The target is an NADPH-dependent FMN reductase-like domain-containing protein from Pseudomonadota.

Target sequence: MANVGRRQGRVLAFCGSSWRPARPRRLVEAAVDQLRVRHGIDSETCDLIDAGPGIAAFRREEMDAEARLLLERIEAAPALIIGCPVFQGGYPGLFKHVFDQIPEGALRDVPVLLTACGGGLRHALIVEHYLRPLFGYFEALTVPTAVYACAAEMDGDILATALGKRLEMAVEQFATLLTERRWAA

Starting binder, a nanobody numbered sequentially along its chain: QVQLVESGGGLVQPGGSLRLSCAASGFTIDNAVMGWFRQDPGKEREFVAALIWAVDITAYADSVKGRFTISRDNAKNTLYLQMNNPKPEDTAVYYCARGRGGSPVHKPEKYDYWGQGTQVTVSS

Computed backbone of the complex, before any changes:
């Protein structure tokens, strides 16, 4: 079955940070820049600040217009780049709460690039143990190469070489997924 | 036989608008990356806009963002470029192109079929 309704627009880069500046947002912006410069594909970037405190309401119908708009942007996005900070060894509660409000079928077949940023290397598996299963539940098309960055790899204006190469590989896979013909089934 | 035929070019005043059309035959647009490029005499083709059909994503050159819009009509198998607020530097021959698939979408070497081009002239 084809997508329910057509998606039109730009890649949405969503960062699960509720503060600025934020390293996970910097990582997402680096992916956005590579996608634009190397592949010619534009993105829009947002985070939890764009949703405002109303995103914390218990139920979607209780959220204000700003919070509902964030959810609508995620649902409407033809493709996603996800940035995620590490809180208490996993994703933030508010990050998960956003996706609790997204209908089960809304992200089916949506290409998703997964990134996360934590303080040190001990949390490198957050992507595979937290993010990948979440988007797998949604049946999203998660890019096989995901990116975890620690704070030390992001010192200064330039990403560490190994991180940069990993990000380039992930962005290449993402761009391929966006531009290849789909199997008709 | 794959064919792309552009139309809608002509003379336009700065600040006006013009809509280019690209009629496709020999394939259905809905399984391709489609692009608009433009060329000044003696120069290489310059990327203007692309539509990635599979995910319905649009891309634009920085010089045209906010002014030009790429779109399609699947029933007519036609690609469009709506040119709002054109400037004299937008004067060029505009080409419609179909991509082989894959990226980058802004590089002309990734496109395997090209239309004949249509002249757009923006005068003062």
């Amino acid at each position: 079955m084809a997508n329910v309704g057509r998606r039109q627009g730009r890649v949405l880069a969503f960062c699960g940070s509720s503060w600025r500046p934020a390293r996970p947002r910097r990582l997402v912006e680096a992916a956005v820049d590579q996608l634009r410069v190397r592949h010619g594909i534009d993105s829009e970037t947002c985070d939890l600040i764009d949703a405002g405190p109303g995103i914390a309401a218990f139920r979607r119908e209780e959220m204000d217009a700003e919070a509902r708009l964030l959810l609508e942007r995620i649902e409407a996005a033809p493709a996603l780049i996800i940035g995620c900070p590490v809180f208490q060894g996993g994703y933030p509660g508010l990050f998960k709460h956003v996706f609790d409000q997204i209908p089960e079928g809304a992200l089916r077949d949506v290409p998703v690039l997964l990134t996360a940023c934590g303080g040190g290397l001990r949390h490198a598996l957050i992507v595979e143990h937290y993010l990948r299963p979440l988007f797998g539940y949604f049946e999203a098309l998660t890019v096989p190469t995901a990116v975890y960055a620690c704070a030390a790899e992001m010192d200064g204006d330039i990403l560490a070489t190994a991180l940069g190469k990993r990000l380039e590989m992930a962005v290449e896979q993402f761009a391929t997924l966006l531009t290849e013909r789909r199997w008709a089934a | 036989q794959v064919q792309l035929v552009e139309s809608g070019g002509g003379l336009v005043q700065p600040g006006g608008s013009l809509r280019l059309s690209c009629a496709a035959s020999g394939f259905t647009i809905d399984n391709a990356v489609m692009g608009w490029f433009r060329q000044d005499p003696g120069k290489e083709r310059e990327f203007v806009a692309a539509l990635i059909w599979a995910v319905d994503i649009t891309a634009y050159a920085d010089s045209v963002k906010g002014r030009f819009t790429i779109s399609r009509d699947n029933a007519k198998n036609t690609l469009y470029l709506q040119m709002n607020n054109p400037k004299p530097e937008d004067t060029a021959v505009y080409y419609c192109a179909r991509g082989r698939g894959g990226s980058p979408v802004h590089k002309p070497e990734k496109y395997d079929y090209w239309g004949q081009g249509t002249q757009v002239t923006v005068s003062s």

All structures here are computed models of the complex, and all binding outcomes are predictions drawn from them, not measurements.

## Mutant 1: I52->V

The binder's I52, in CDR2, rested against target I41 and T179. Under I52->V, predicted affinity for the target went down, and the starting design remained the parent. The mutant could not be placed reliably on the target. Valine is one carbon smaller and probably filled this space less well.

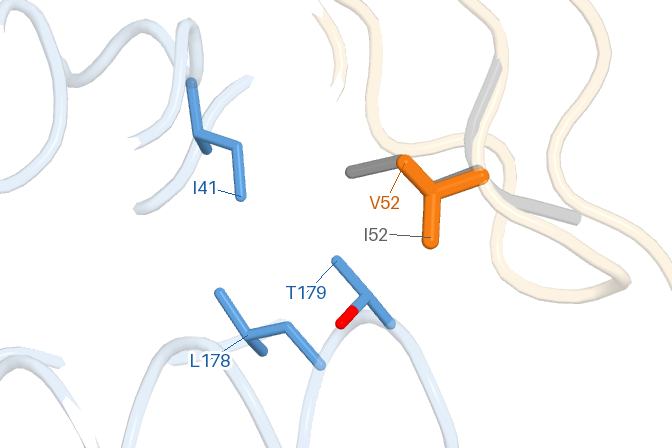
I52->V near target I41, L178 and T179, with the old side chain gray, the new one orange and target residues blue. Throughout, dashed lines are the polar contacts of just the one model drawn; only those that persist from model to model count as bonds in the text.

## Mutant 2: P104->G and H106->N

In CDR3, P104 lay against target H39, while H106 touched target H39 and G40 and hydrogen-bonded to the backbone of V37 and G40. Compared with the parent, P104->G with H106->N was predicted to reduce affinity sharply, and the pair was dropped. No dependable complex emerged. The loop may have lost its shape in this setting, though neither mutation could be blamed alone.

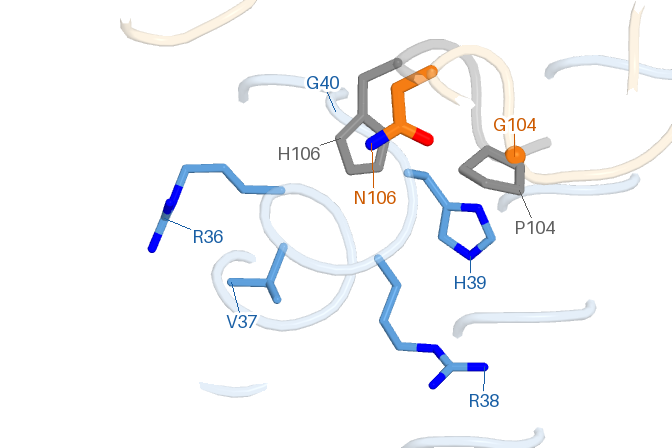
P104->G and H106->N beside target R36 through G40.

## Mutant 3: I57->E

I57 of CDR2 sat against target P78 and L178. In the computational screen, I57->E was predicted to weaken binding greatly and was discarded. Its contacts were uncertain, but a carboxylate is costly to strip of water and probably suited this nonpolar patch poorly.

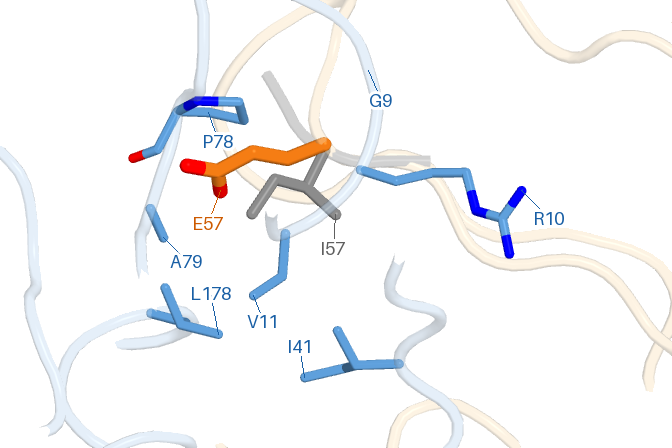
I57->E laid onto the parent's pose, near target G9, P78 and L178.

## Mutant 4: A54->R, S103->G and H106->N

A54 in CDR2 only grazed target R182. In CDR3, S103 touched and hydrogen-bonded to target H39, and H106 engaged target V37, H39 and G40. Introducing A54->R, S103->G and H106->N greatly decreased predicted affinity, so the parent stayed. With no trustworthy model, the cause was unclear, although the loss of CDR3 hydrogen bonds may have contributed.

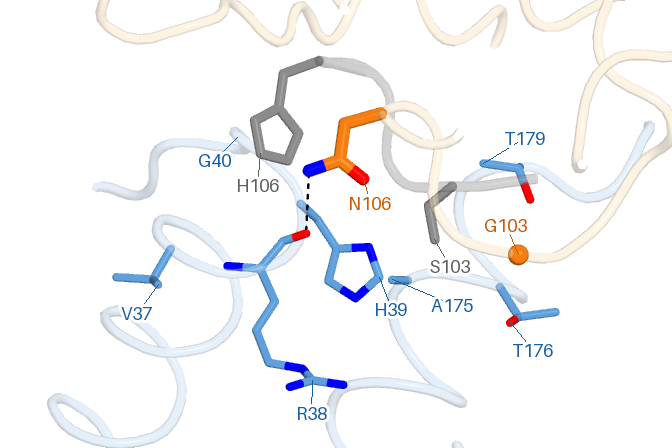
S103->G and H106->N near target V37, H39, G40 and T179.

## Mutant 5: W53->A and A54->R

In CDR2, W53 had no lasting contact with the target, and A54 brushed target R182. With W53->A and A54->R applied, binding was predicted to be enhanced, and this mutant became the parent.

A53 made no lasting contact either. R54 hydrogen-bonded to the backbone of target L177, L178 and E180 and lay against R182 despite their like charges. Carbonyls left exposed at the end of a helix are good partners for arginine, which may explain the gain. Removing the bulky tryptophan could also have helped.

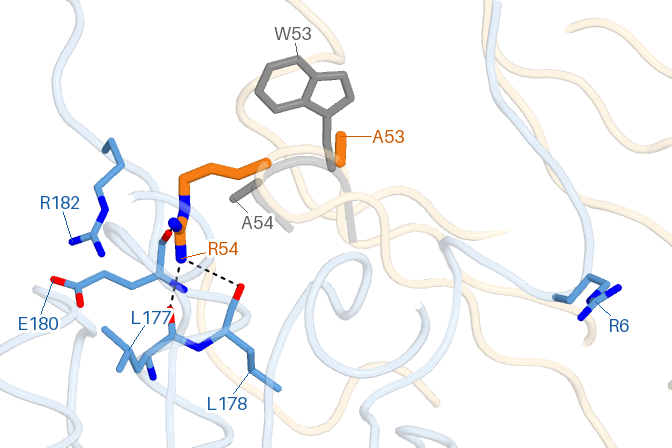
W53->A and A54->R near target L177, L178, E180 and R182.

## Mutant 6: S103->G, P104->G and H106->N

All three CDR3 residues touched target H39. S103 also hydrogen-bonded to it and, through the backbone, to target T179, while H106 touched target G40 and bonded to the V37 backbone. For S103->G, P104->G and H106->N together, the predicted direction of binding was upward, and all three were carried forward.

G103 kept the bond to T179, G104 made a backbone hydrogen bond to H39, and N106 rested on G40. The binder's K107 gained a bond to the backbone of target R38. Its R54 and I57 lost their contacts with target L178, and R54 moved clear of the charge of target R182. Adjacent glycines may have let the loop settle differently. These same mutations had appeared in the unsuccessful mutants 2 and 4, so their value seemed to depend on the surrounding sequence.

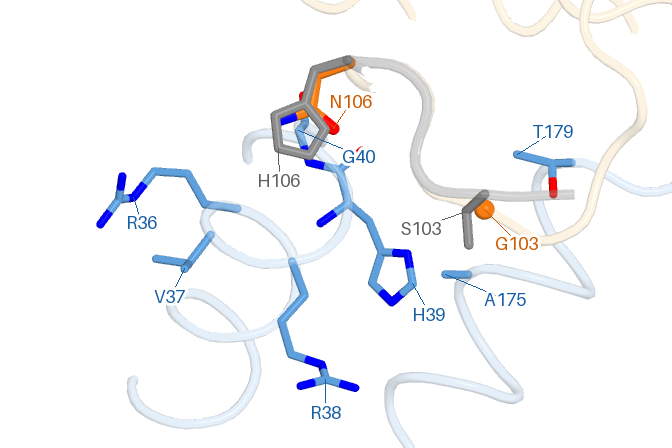
S103->G and H106->N near target R38, H39, G40 and T179.

## Mutant 7: N31->I and G101->L

N31 in CDR1 hydrogen-bonded to the backbone of target R182, and G101 in CDR3 skimmed target T179. Under N31->I and G101->L, predicted affinity fell steeply, and the parent was kept. I31 touched target A184 and L101 met target E180 and R181, while the binder's V105 left target I41. Placing nonpolar groups by charged residues probably did not repay the lost interactions.

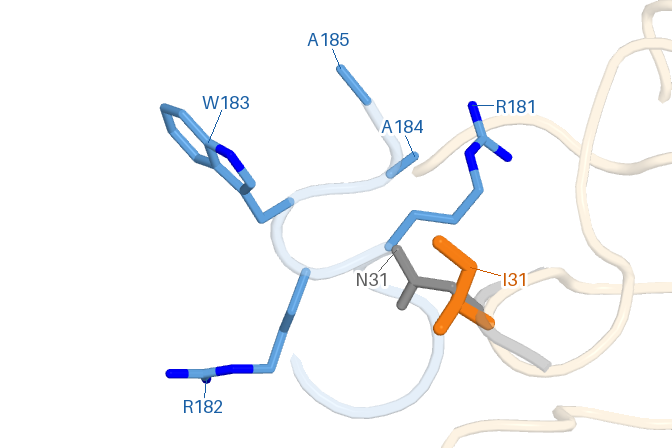
N31->I beside target R181 through A185.

## Mutant 8: N31->Y, G101->N and G104->N

The parent's N31 bonded to the backbone of target R182, G101 grazed target T179, and the G104 backbone bonded to target H39. Relative to that parent, N31->Y, G101->N and G104->N were predicted to reduce affinity severely and were rejected. No reliable arrangement was found. Three larger side chains may have crowded the interface or restricted CDR3.

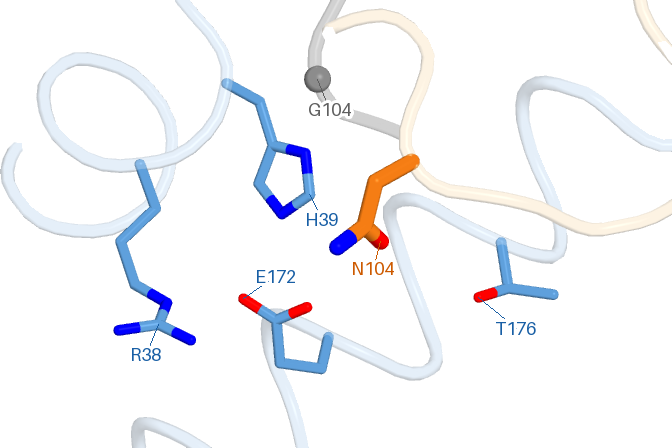
G104->N near target R38, H39, E172 and T176.

## Mutant 9: R54->M and N106->H

R54 hydrogen-bonded to the backbone of target L177 and E180, and N106 lay on target G40. The screen predicted that R54->M with the reversion N106->H would weaken binding greatly, so neither was kept. The modelled placement was uncertain. Methionine cannot donate arginine's hydrogen bonds, a plausible cost, though histidine might also have fitted the altered CDR3 poorly.

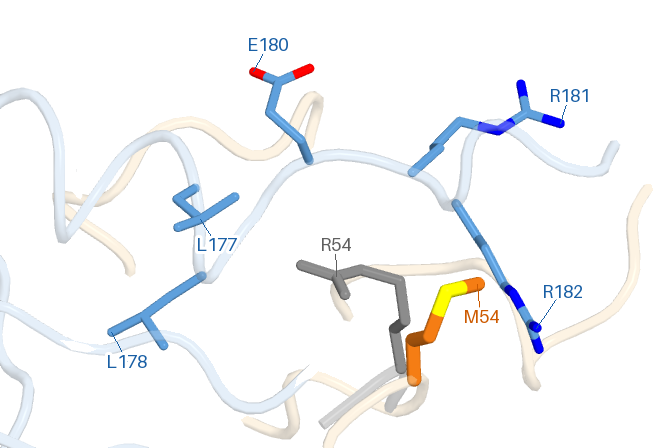
R54->M laid onto the parent's pose, near target L177, L178, E180 and R182.

## Mutant 10: I57->K and A59->P

In CDR2, I57 contacted target P78, and A59 just reached target G40. Introducing I57->K and A59->P lowered predicted affinity by a wide margin, leaving the parent in place. New contacts could not be assigned. As with glutamate, a charge at position 57 probably suited its nonpolar surroundings badly, and proline may have distorted the nearby backbone.

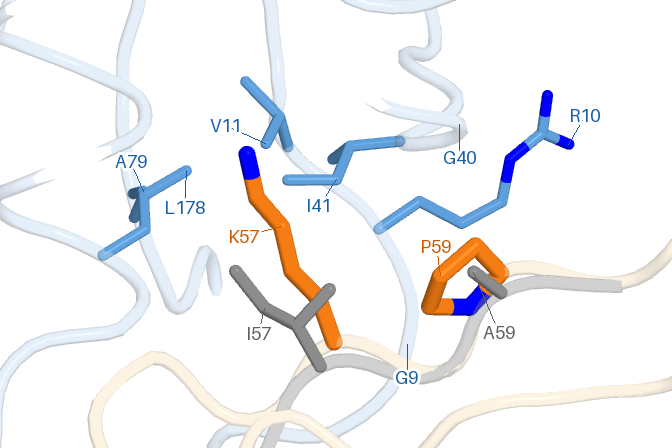
I57->K and A59->P laid onto the parent's pose, near target G9, G40, I41 and L178.

## Mutant 11: F27->I

F27 in CDR1 made no persistent contact with the target. With F27->I applied, binding was expected to be roughly maintained, and the mutation was not adopted. I27 likewise stayed out of the interface. Elsewhere, I57 regained target L178, the Y60 backbone bonded to target D42, and V105 lost target I41, changes that apparently had little net effect.

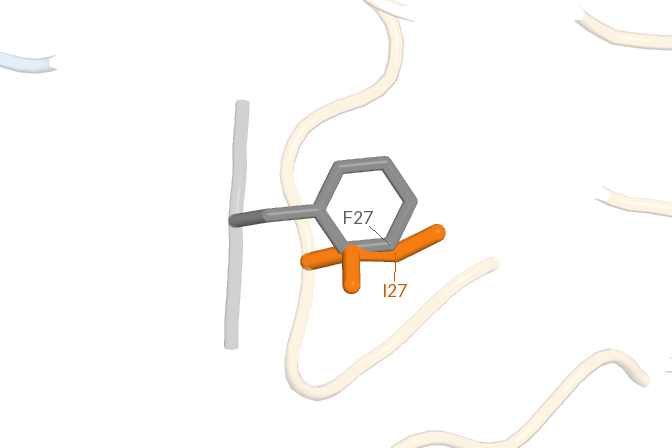
F27->I, with no target residue close enough to be drawn.

## Mutant 12: I52->K, V55->K and K107->W

In CDR2, I52 touched target I41 and T179, and V55 touched target P111. In CDR3, K107 bonded to the backbone of target R38. For I52->K, V55->K and K107->W, predicted binding pointed steeply downward, and the set was discarded. No convincing complex formed. The lysines probably put charge into nonpolar contacts, while tryptophan removed the amine available to R38.

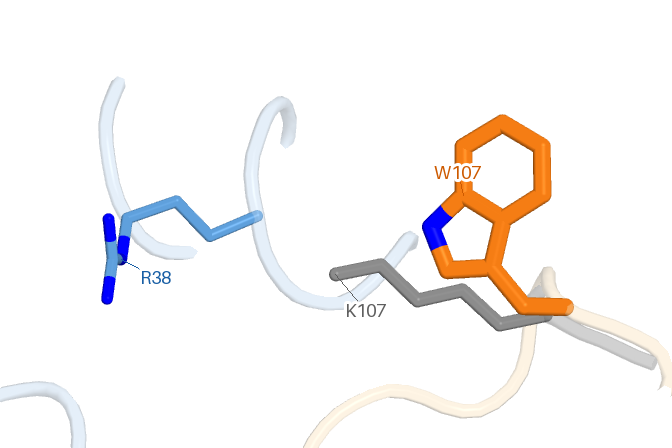
K107->W laid onto the parent's pose, beside target R38.

## Mutant 13: R54->F

R54 donated hydrogen bonds to the backbone of target L177 and E180. Under R54->F, computed affinity dropped sharply, and arginine stayed. Although the mutant had no dependable placement, this single change suggested that bulk was not enough at position 54, since a phenyl ring offers carbonyls no comparable bonds.

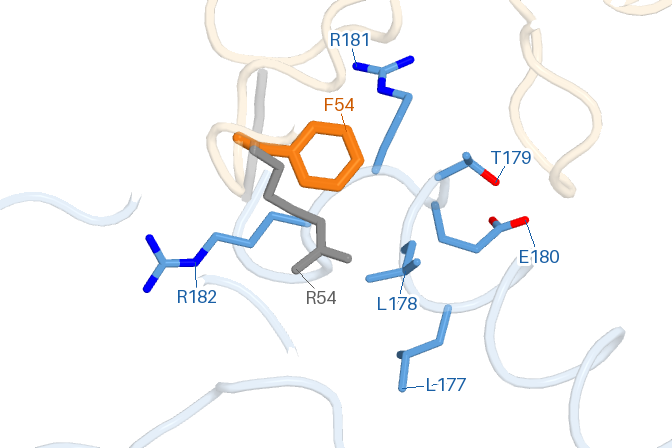
R54->F laid onto the parent's pose, beside target L177 through R182.

## Mutant 14: D56->I and A59->R

D56 in CDR2 lay against target R7 and Q8 and shared a backbone hydrogen bond with G9, while A59 brushed target G40. Compared with the parent, D56->I with A59->R was predicted to reduce affinity greatly and was set aside. Its contacts were unresolved. Removing an acid and adding a base may have been unfavorable near this arginine-rich surface.

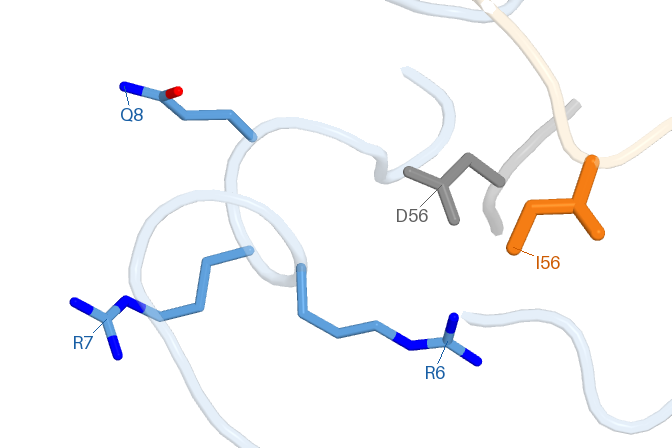
D56->I beside target R6, R7 and Q8.

## Mutant 15: G102->I

The backbone of G102 in CDR3 hydrogen-bonded to target T179. In the screen, G102->I was predicted to strengthen binding, and the mutant became the parent.

I102 itself only grazed target T176 and T179. New packing appeared elsewhere: R54 on target L177, V55 on target L178 and K107 on target R38. Meanwhile R54 lost its bond to target E180, T58 its backbone bond to target G9, and V105 its contact with target I41. These exchanges did not clearly explain the gain, but isoleucine may have stiffened a glycine-rich loop in a useful shape.

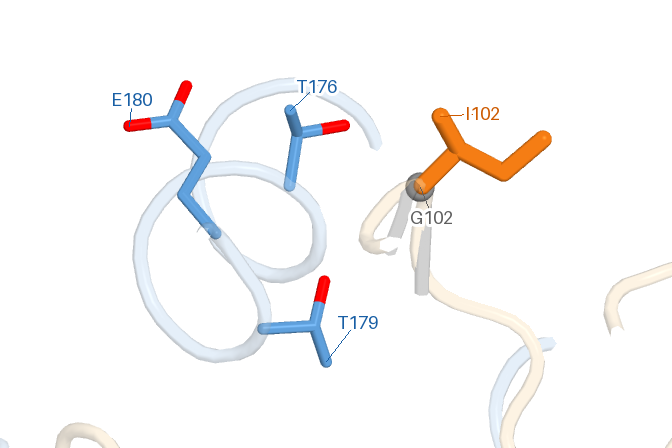
G102->I near target T176, T179 and E180.

## Mutant 16: G101->N

G101 lightly touched target T176, T179 and E180. Introducing G101->N decreased predicted affinity, so glycine was retained. N101 hydrogen-bonded to target R181 and the T179 backbone and lay against E180 and R181. In CDR2, R54 and I57 regained contacts with target L178, but R54 stopped packing against target L177, and V55 left target P111 and L178. The added polar bonds may have been worth less than the packing they displaced.

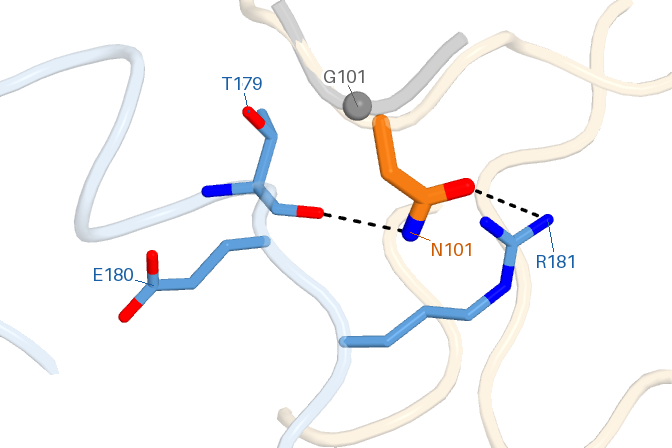
G101->N beside target T179, E180 and R181.

## Mutant 17: N31->G, R54->N and R98->I

N31 rested on target R182. R54 touched target L177 and E180 and bonded to the L177 backbone, and R98 of CDR3 sat near the like charge of target R181. With N31->G, R54->N and R98->I applied, modelled binding was much reduced, and the parent stood.

The binder shifted on the target. G31 skimmed target R181, N54 touched and bonded to target R182, and I98 had no stable partner. Contacts from I57, N106 and K107 to target G9, G40 and R38, respectively, were lost. Asparagine was probably too short to replace R54, whatever repulsion was relieved at position 98, though the three effects could not be separated.

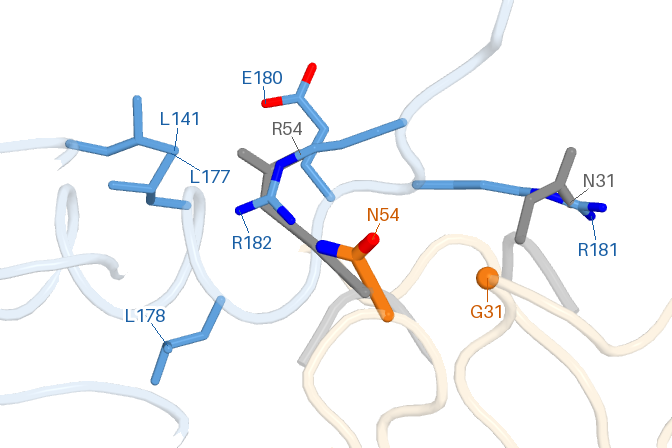
R54->N and N31->G near target L177, E180, R181 and R182.

## Mutant 18: N106->I

N106 lay on target G40 and hydrogen-bonded to its backbone. For N106->I, the predicted direction of binding was strongly downward, and asparagine was kept. I106 leaned on target R38 and H39, but V105 lost its backbone bond to target H39 and its contact with G40, and K107 lost its bond to target R38. The small polar side chain probably helped align this whole stretch of CDR3.

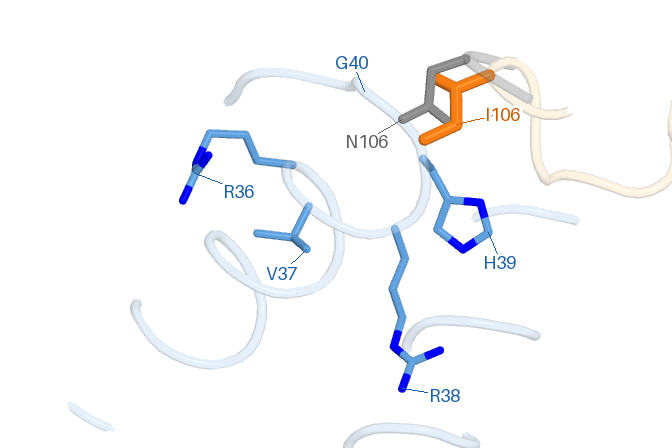
N106->I beside target R36 through G40.

## The resulting design

The best design was mutant 15, predicted to bind far better than the start. It carried W53->A, A54->R, G102->I, S103->G, P104->G and H106->N.

Final sequence: QVQLVESGGGLVQPGGSLRLSCAASGFTIDNAVMGWFRQDPGKEREFVAALIARVDITAYADSVKGRFTISRDNAKNTLYLQMNNPKPEDTAVYYCARGRGIGGVNKPEKYDYWGQGTQVTVSS

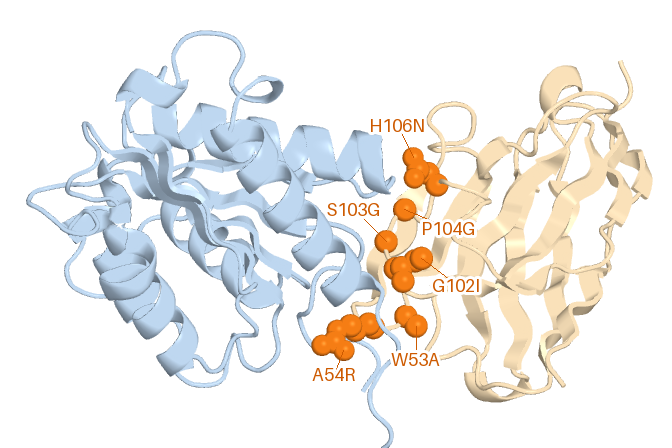
The whole final complex, with the target pale blue, the binder pale orange and side chains that differ from the start as orange spheres.

In CDR2, the predictions favored arginine at position 54, a long hydrogen-bond donor able to reach the backbone at the helix end around target L177. Around it they favored branched nonpolar residues: I52 against target I41 and T179, V55 against target P111 and L178, and I57 against target G9 and P78. The final model also had V33 on target T179 and a salt bridge from framework K65 to target D42, though neither binder position was varied.

In CDR3, they favored glycine at 101, isoleucine at 102 and the jointly introduced G103, G104 and N106. Much of this loop's grip involved backbone atoms, with G103 bonding to target T179, G104 and V105 to target H39, N106 to target G40 and K107 to target R38.

Single mutations argued against a smaller residue at 52, an aromatic ring at 54, an acid at 57, asparagine at 101 and a nonpolar branch at 106. Combined mutations suggested, less firmly, keeping N31 and D56 and avoiding lysine in the nonpolar CDR2 patch. Overall, the predictions favored preserving CDR2 packing and CDR3 hydrogen bonds together over adding contacts that disturbed either.